The starting design was an antibody Fv directed at a flagellar FlbD family protein from Actinomycetota. Every structure here was computed, and every change in binding was predicted rather than measured.

Target: MIMLTRLSGQAFALNSDLIERAEATPDTVVTLVDGTKHVVSESVAEVAQRVKSFRASVLALATDFEADQGGVPSLRLLPSDPAGN

Starting design: VH: DVQLQESGPSLVKPSQTLSLTCSVTGDSVSRDLWSWIRKFPGNRLEYMGYVFDEETLYYNPSLKSRISITRDTSKNQYYLDLNSVTTEDTATYYCANNPFEYWGQGTLVTVSA VL: DIVLTQSPATLSVTPGNSVSLSCRASQSIENGLHWYQQKSHESPRLLIKYASERMSGIPSRFSGSGSGTDFTLSINSVETEDFGMYFCQQAKSSPLTFGGGTKLEIK

Predicted complex (target, then binder):
Amino acid sequence: MIMLTRLSGQAFALNSDLIERAEATPDTVVTLVDGTKHVVSESVAEVAQRVKSFRASVLALATDFEADQGGVPSLRLLPSDPAGN
Amino acid sequence: DVQLQESGPSLVKPSQTLSLTCSVTGDSVSRDLWSWIRKFPGNRLEYMGYVFDEETLYYNPSLKSRISITRDTSKNQYYLDLNSVTTEDTATYYCANNPFEYWGQGTLVTVSA
Amino acid sequence: DIVLTQSPATLSVTPGNSVSLSCRASQSIENGLHWYQQKSHESPRLLIKYASERMSGIPSRFSGSGSGTDFTLSINSVETEDFGMYFCQQAKSSPLTFGGGTKLEIK
Repeated sequence: MIMLTRLSGQAFALNSDLIERAEATPDTVVTLVDGTKHVVSESVAEVAQRVKSFRASVLALATDFEADQGGVPSLRLLPSDPAGN
Repeated sequence: DVQLQESGPSLVKPSQTLSLTCSVTGDSVSRDLWSWIRKFPGNRLEYMGYVFDEETLYYNPSLKSRISITRDTSKNQYYLDLNSVTTEDTATYYCANNPFEYWGQGTLVTVSA
Repeated sequence: DIVLTQSPATLSVTPGNSVSLSCRASQSIENGLHWYQQKSHESPRLLIKYASERMSGIPSRFSGSGSGTDFTLSINSVETEDFGMYFCQQAKSSPLTFGGGTKLEIK
């Protein structure tokens, strides 16, 4: 889940795995894989950065689980993009 | 297929309000952002604004005090109201989604006394 | 406002030859540039979005390139159906703005 902000200022959480694309028009429109649209106050770059940061945090947590189970830590950086594919 | 069709008067007097309707078929007006764009004589295009819902809309600052873009989901239509028109508002008006993949055919509106 | 300057204003070409149309932005718009075609008495048609992404149904002879401030629409082997106006449009910054257009006409 990533936190985004409506133009009204209301915060909401979005499952970033459902993002198909984000576009500036000039407001940022986040389009989900089912065609649902959200207009947000964050820039396209900010949306992309938040998706990237979320995926990085998931990888860091996965590495912690492997270390706790006595495995050799292995970190694989997952690709990220603005659409959250 | 998404189709858009403009309708409204072709002649408006100065100082009146220009009111246009865009009828949308093939998609729900509630599911996208809907824009108005105009083309002046001499091929200059101007983006006017969009509507998504009551709280989510944008107006070009050059028009902000005069423009209103609204929608009616029960009729699957959205509307342009441009107040206090002058002869400089004479243009071909287009409705389009956002970003502008689907366009209406355009309607010429002449502002003349 | 971001100004888009299209050049040339008019481009005369014999069908079968290739052409390039230029669009320059007054400041960086990254890849936020779209290209439209408009023929007489028709509405604009989106050809290329985000500088280089050709829309579905657009012939492969159309291609877009560039980033930042300098953008090009290329048409390989121009066909008679390609004549008309071409506009660029930036989608980076409010308000959205269009270039003044390039008229592609038969030589």

Residues are numbered sequentially along each chain, not by an antibody convention. The Fv lay across several target strands and adjoining loops. Heavy-chain Leu33, Phe52 and Thr56 covered a nonpolar patch formed by target Leu7, Val29 and Val39, while heavy-chain Asp32 and Phe52 rested against target Lys37. Heavy-chain Tyr50 hydrogen-bonded to target Asp27, in a loop whose Thr25 and Pro26 met heavy-chain Asn98 and light-chain Leu96, respectively. Light-chain Tyr50 adjoined target Glu23, and light-chain Lys49 formed a salt bridge with that glutamate, close to the like charge of target Arg21.

## Heavy-chain 58 and 98, light-chain 49

The first variant changed heavy-chain Tyr58 to Asn, heavy-chain Asn98 to Lys and light-chain Lys49 to Arg. The old residues had, respectively, grazed target Asp27, rested on Thr25 and paired with Glu23. The variant's predicted affinity stayed about level with that of the starting design, which remained the current lead. Lys98 added hydrogen bonds to Thr25, Arg49 preserved the salt bridge, and Asn58 made no lasting contact. Heavy-chain Asp32 also paired with target Lys37. Gains and losses may have cancelled.

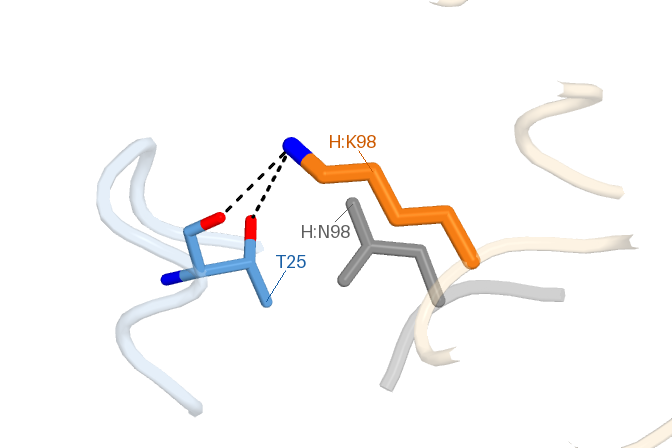
Heavy-chain Asn98 to Lys beside target Thr25, with the old side chain gray, the new one orange and the target blue. These views use one predicted model apiece and draw its polar contacts as dashes; a bond that most other predictions lack is treated as absent in the text.

## Heavy-chain 99

Heavy-chain Pro99 to Arg replaced a CDR-H3 residue that only brushed target Glu23 and Thr25. With arginine present, the modelled hold on the target tightened, and the variant became the current lead. Arg99 formed a salt bridge with Glu23 and lay against Arg21, while heavy-chain Asn98 lost its packing against Thr25. Reaching the carboxylate with a long, positive side chain apparently outweighed the repulsion from Arg21.

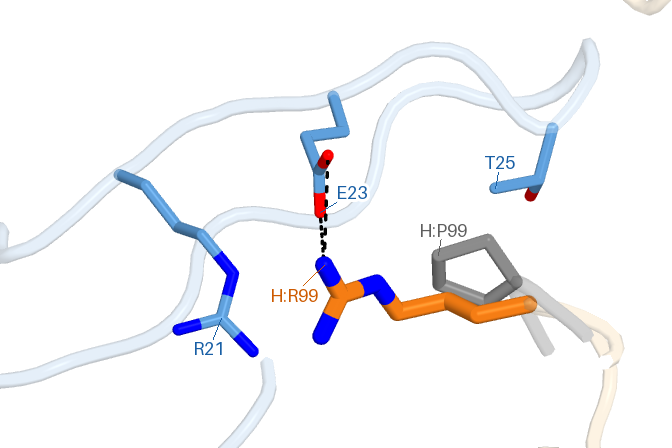
Heavy-chain Pro99 to Arg with target Arg21, Glu23 and Thr25.

## Heavy-chain 31

Heavy-chain Arg31 to Gln altered a CDR-H1 residue that hydrogen-bonded to the backbone of target Asp34. The current lead was predicted to remain the better binder. Gln31 merely skimmed target Gly35, Thr36 and Lys37, and heavy-chain Arg99 now sat near the like charge of Lys37. Glutamine was probably too short to keep the backbone bond.

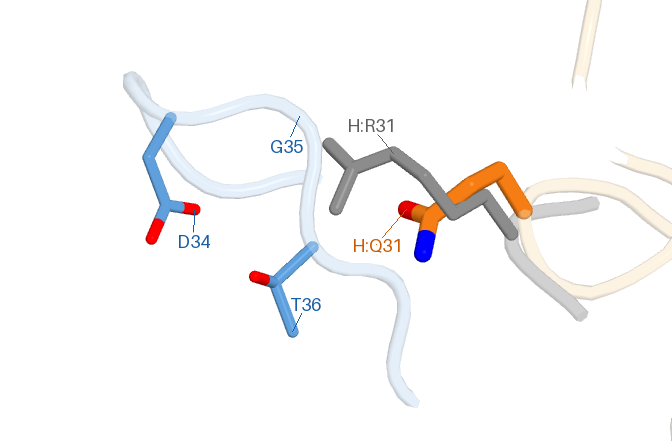
Heavy-chain Arg31 to Gln with target Asp34, Gly35 and Thr36.

## Heavy-chain 32 and 52, light-chain 50

This variant combined heavy-chain Asp32 to Asn, heavy-chain Phe52 to His and light-chain Tyr50 to His. Asp32 and Phe52 had flanked target Lys37, Phe52 also covering Val39, and the tyrosine had hydrogen-bonded to Glu23. The computed effect on binding was a large reduction. No reliable placement emerged, so new contacts could not be read. Losing a negative charge, nonpolar surface or the tyrosine's reach could each have contributed.

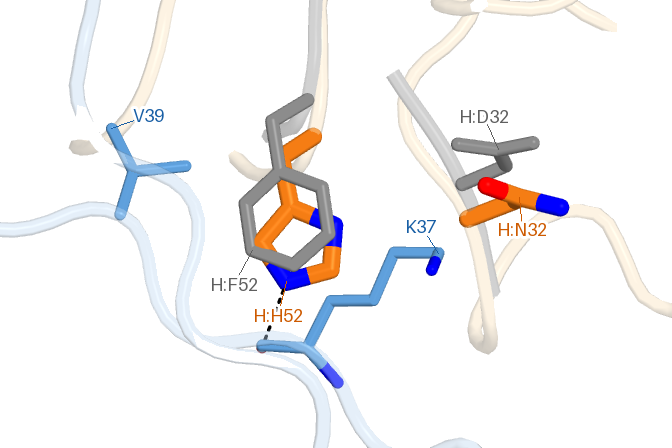
Heavy-chain Phe52 to His and Asp32 to Asn with target Lys37 and Val39.

## Heavy-chain 31 and 58, light-chain 94

Heavy-chain Arg31 to Tyr came with heavy-chain Tyr58 to Ala and light-chain Ser94 to Asp. Arg31 had bonded to the target Asp34 backbone, while Tyr58 and Ser94 lightly touched Asp27 and Pro26, respectively. Predicted affinity sank far below that of the current lead, and the binding geometry became uncertain. Removing the arginine and placing an acid near target Asp27 were both plausible, unseparated causes.

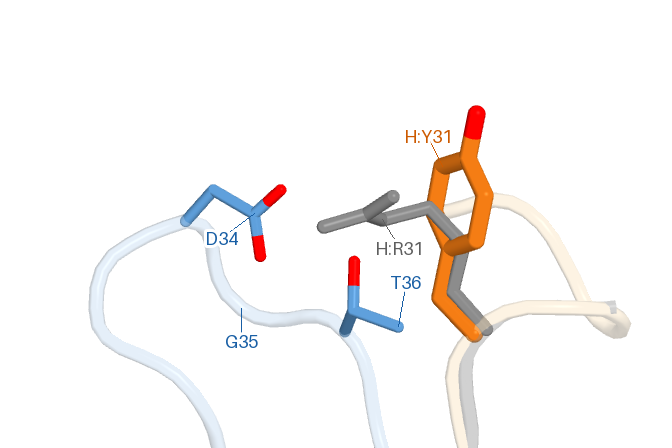
Heavy-chain Arg31 to Tyr, laid onto the earlier design's pose, with target Asp34, Gly35 and Thr36.

## Heavy-chain 99 revisited

Heavy-chain Arg99 to Trp exchanged the salt-bridge partner of target Glu23 for a neutral aromatic. With tryptophan in place, the predicted grip loosened. Trp99 hydrogen-bonded to Glu23 and lay against it and Thr25, but heavy-chain Asn98 lost a hydrogen bond it had been making to the Thr25 backbone. A neutral donor seemed a poor substitute for the charge, and the bulky ring may have disturbed its neighbour.

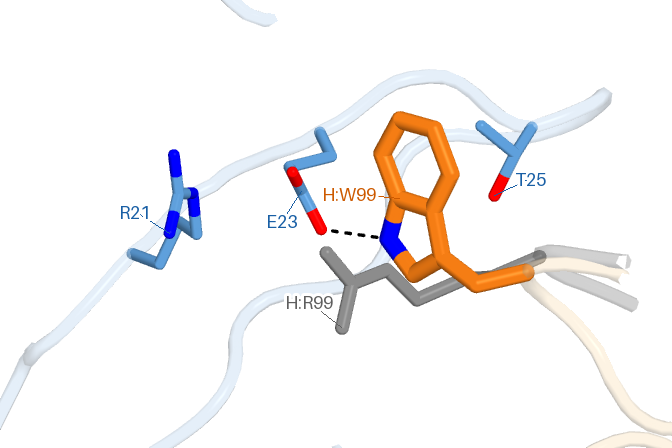
Heavy-chain Arg99 to Trp with target Arg21, Glu23 and Thr25.

## Heavy-chain 50 and 99, light-chain 94

The replacements were heavy-chain Tyr50 to Phe, heavy-chain Arg99 to Lys and light-chain Ser94 to Ala. The original residues had hydrogen-bonded to target Asp27, paired with Glu23 and grazed Pro26, respectively. The current lead was expected to be by far the better binder, and the variant could not be positioned with confidence. Phenylalanine lacks the hydroxyl that Asp27 had probably accepted a bond from, and lysine offers a smaller charged group, but no single replacement could be blamed.

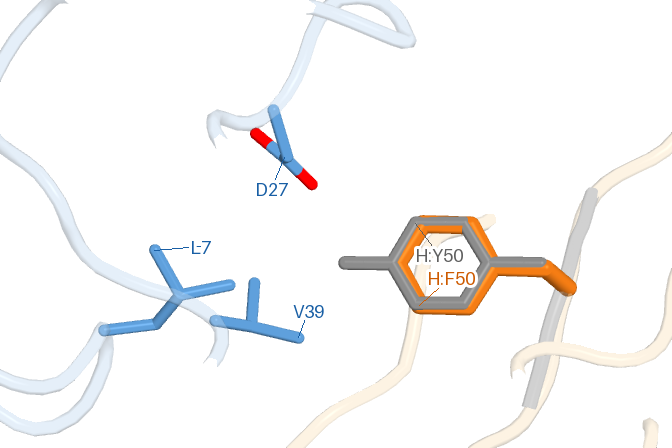
Heavy-chain Tyr50 to Phe, laid onto the earlier design's pose, with target Leu7, Asp27 and Val39.

## Light-chain 94

Light-chain Ser94 to Glu changed a CDR-L3 residue in slight contact with target Pro26. The predicted effect was a steep fall in binding, with no dependable model of the complex. Repulsion from nearby target Asp27 was a likely reason, consistent with the earlier variant carrying aspartate here.

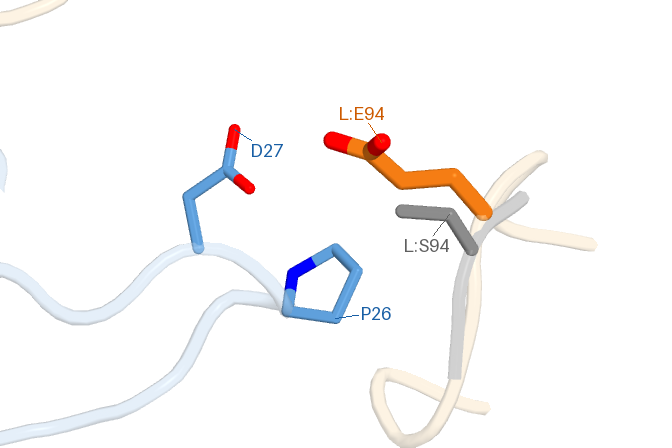
Light-chain Ser94 to Glu with target Pro26 and Asp27.

## Heavy-chain 33 and 98, light-chain 50

Heavy-chain Leu33 to Arg joined heavy-chain Asn98 to Arg and light-chain Tyr50 to Trp. Leu33 had covered target Val29 and Val39, while Asn98 and Tyr50 hydrogen-bonded to Thr25 and Glu23, respectively. The variant's computed affinity dropped far below that of the current lead, and its placement was unresolved. Burying a charge against the valines would be costly, although crowding by any of these larger side chains might have mattered.

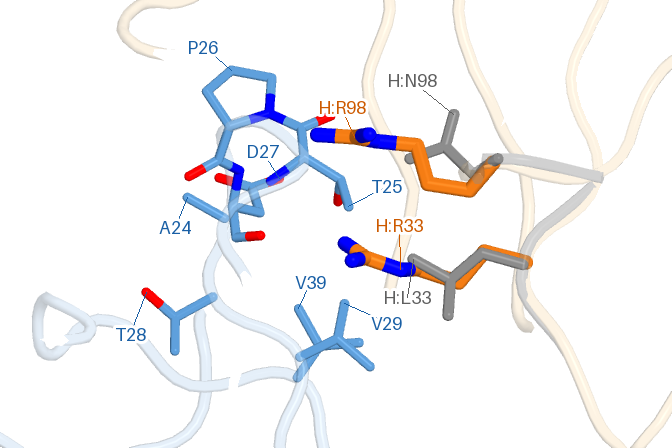
Heavy-chain Leu33 to Arg and Asn98 to Arg, laid onto the earlier design's pose, with target Ala24 through Val29 and Val39.

## Heavy-chain 32, 58 and 99

Three heavy-chain replacements came together: Asp32 to Gly, Tyr58 to Trp and Arg99 to Ser. The old residues had met target Lys37, brushed Asp27 and paired with Glu23, respectively. With all three present, the modelled hold weakened greatly, leaving no trustworthy pose. Two charges complementary to the target had gone at once, which may explain the loss, though the tryptophan's part was unknown.

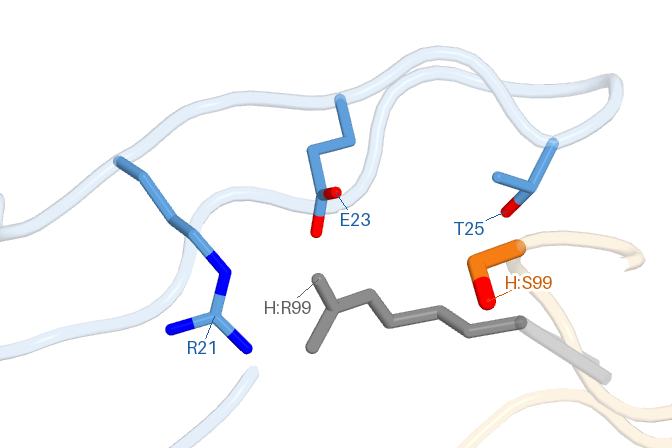
Heavy-chain Arg99 to Ser with target Arg21, Glu23 and Thr25.

## Heavy-chain 98

Heavy-chain Asn98 to His replaced a residue that hydrogen-bonded to both the backbone and side chain of target Thr25. The variant was predicted to outperform the current lead and took its place. His98 kept those bonds and also pressed against the threonine. Its compact ring probably added close contact without sacrificing polar pairing. Lysine had made similar contacts without a net gain, but alongside other replacements.

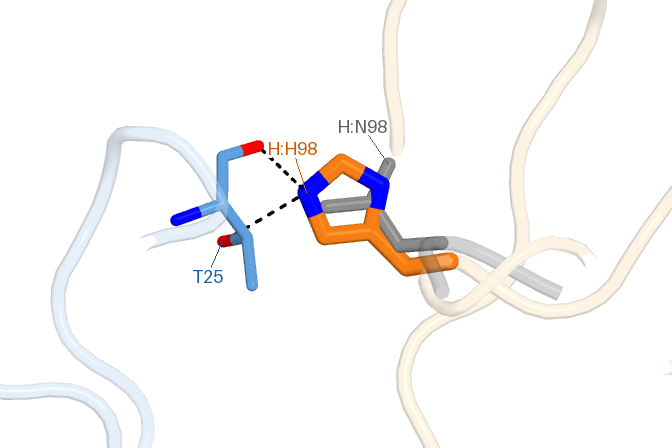
Heavy-chain Asn98 to His beside target Thr25.

## Heavy-chain 33

Heavy-chain Leu33 to Ile rearranged the side chain lying on target Val29 and Val39. The computed effect was a severe reduction in binding, and no convincing pose remained. Because the two residues are isomers, shape was the likely issue: isoleucine branches nearer the backbone and may have fitted the valines poorly.

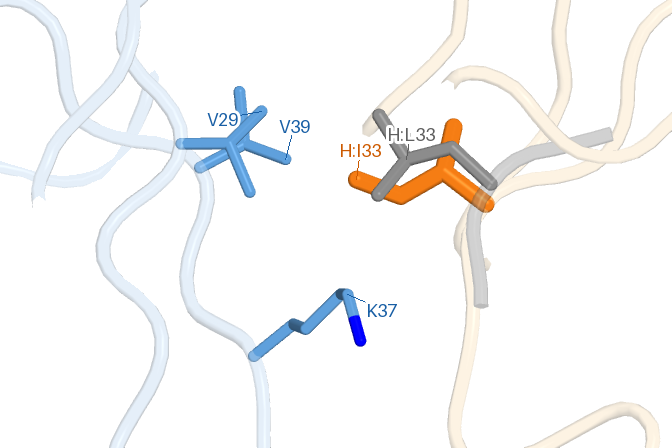
Heavy-chain Leu33 to Ile with target Val29, Lys37 and Val39.

## Heavy-chain 32

Heavy-chain Asp32 to Ala trimmed the residue resting against target Lys37. Predicted affinity fell far below that of the current lead, with no secure placement. The carboxylate may have complemented the lysine or supported the shape of CDR-H1. Either reading fitted the earlier variants containing asparagine or glycine here.

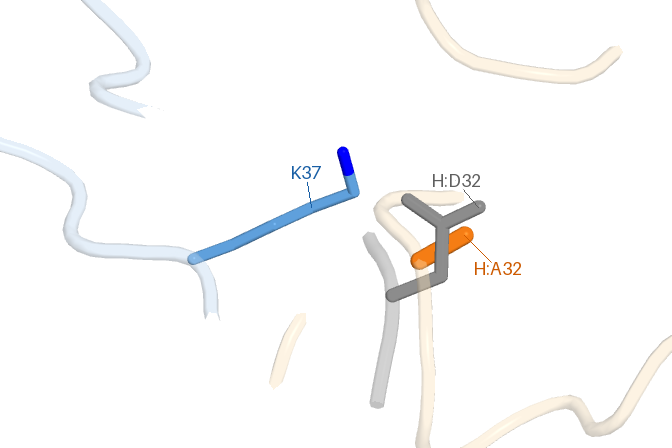
Heavy-chain Asp32 to Ala beside target Lys37.

## Light-chain 93, 94 and 96

This variant changed light-chain Ser93 to Glu, Ser94 to Trp and Leu96 to Ile. Both serines had skimmed target Pro26, and the leucine had rested on it. With these replacements the predicted hold tightened, and the variant became the current lead. Trp94 lay over Pro26 and Asp27 and hydrogen-bonded to the aspartate, Ile96 kept the proline contact, and Glu93 stayed peripheral. Heavy-chain Glu55 and Thr56 gained contact with target Ser8 and Leu7, respectively, while heavy-chain Phe52 left Lys37. An indole suits a proline beside a carboxylate, offering a flat face and a donor, but its contribution was not isolated.

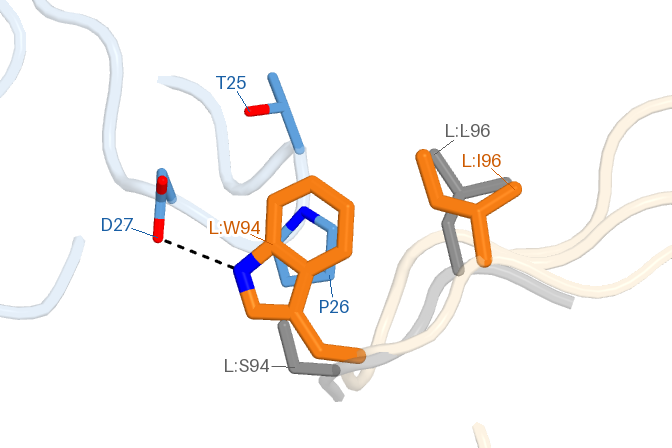
Light-chain Ser94 to Trp and Leu96 to Ile with target Thr25, Pro26 and Asp27.

## Heavy-chain 99, light-chain 32 and 94

Heavy-chain Arg99 to Pro accompanied light-chain Gly32 to Ser and Trp94 to Arg. Arg99 had paired with target Glu23, Gly32 had no stable contact, and Trp94 had covered Pro26 and Asp27. The current lead was predicted to stay the better binder. Arg94 formed a salt bridge with Asp27, Pro99 leaned on Thr25, and Ser32 remained unengaged. Heavy-chain Phe52 regained target Lys37, while Glu55 lost Ser8. The new ion pair apparently could not repay the combined loss of the Glu23 bridge and the aromatic packing.

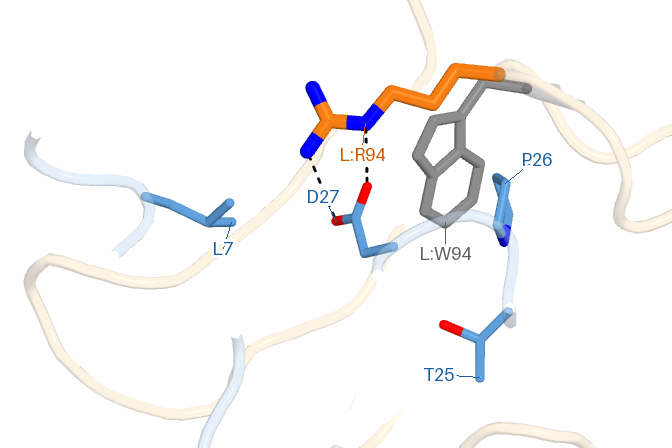
Light-chain Trp94 to Arg with target Leu7, Thr25, Pro26 and Asp27.

## What the predictions favored

The best design carried heavy-chain Asn98 to His and Pro99 to Arg, with light-chain Ser93 to Glu, Ser94 to Trp and Leu96 to Ile. It was predicted to bind far better than the start, through a confidently modelled interface.

Final design: VH: DVQLQESGPSLVKPSQTLSLTCSVTGDSVSRDLWSWIRKFPGNRLEYMGYVFDEETLYYNPSLKSRISITRDTSKNQYYLDLNSVTTEDTATYYCANHRFEYWGQGTLVTVSA VL: DIVLTQSPATLSVTPGNSVSLSCRASQSIENGLHWYQQKSHESPRLLIKYASERMSGIPSRFSGSGSGTDFTLSINSVETEDFGMYFCQQAKEWPITFGGGTKLEIK

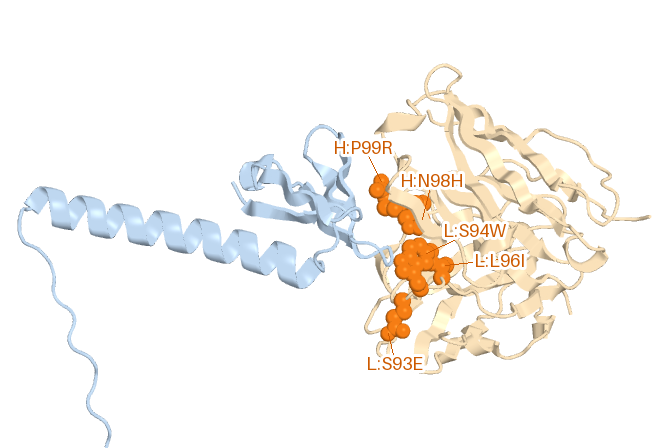
The final complex, with the target pale blue, the binder pale orange and side chains differing from the start as orange spheres.

The predictions favored close coverage of the target's Thr25–Asp27 loop: a compact hydrogen-bonding ring at heavy-chain 98 and, on evidence from combined replacements, tyrosine at heavy-chain 50, tryptophan at light-chain 94 and an aliphatic residue at light-chain 96. Target Glu23 was best served by arginine at heavy-chain 99, with light-chain Tyr50 alongside. In CDR-H1, Arg31 reached the target Asp34 backbone, Asp32 faced Lys37, and Leu33 fitted the valines, with heavy-chain Phe52 and Thr56 extending the nonpolar cover. The predictions argued against an acid at light-chain 94, shortening heavy-chain 31, removing the charge at heavy-chain 32 or 99, and even a change of branching at heavy-chain 33.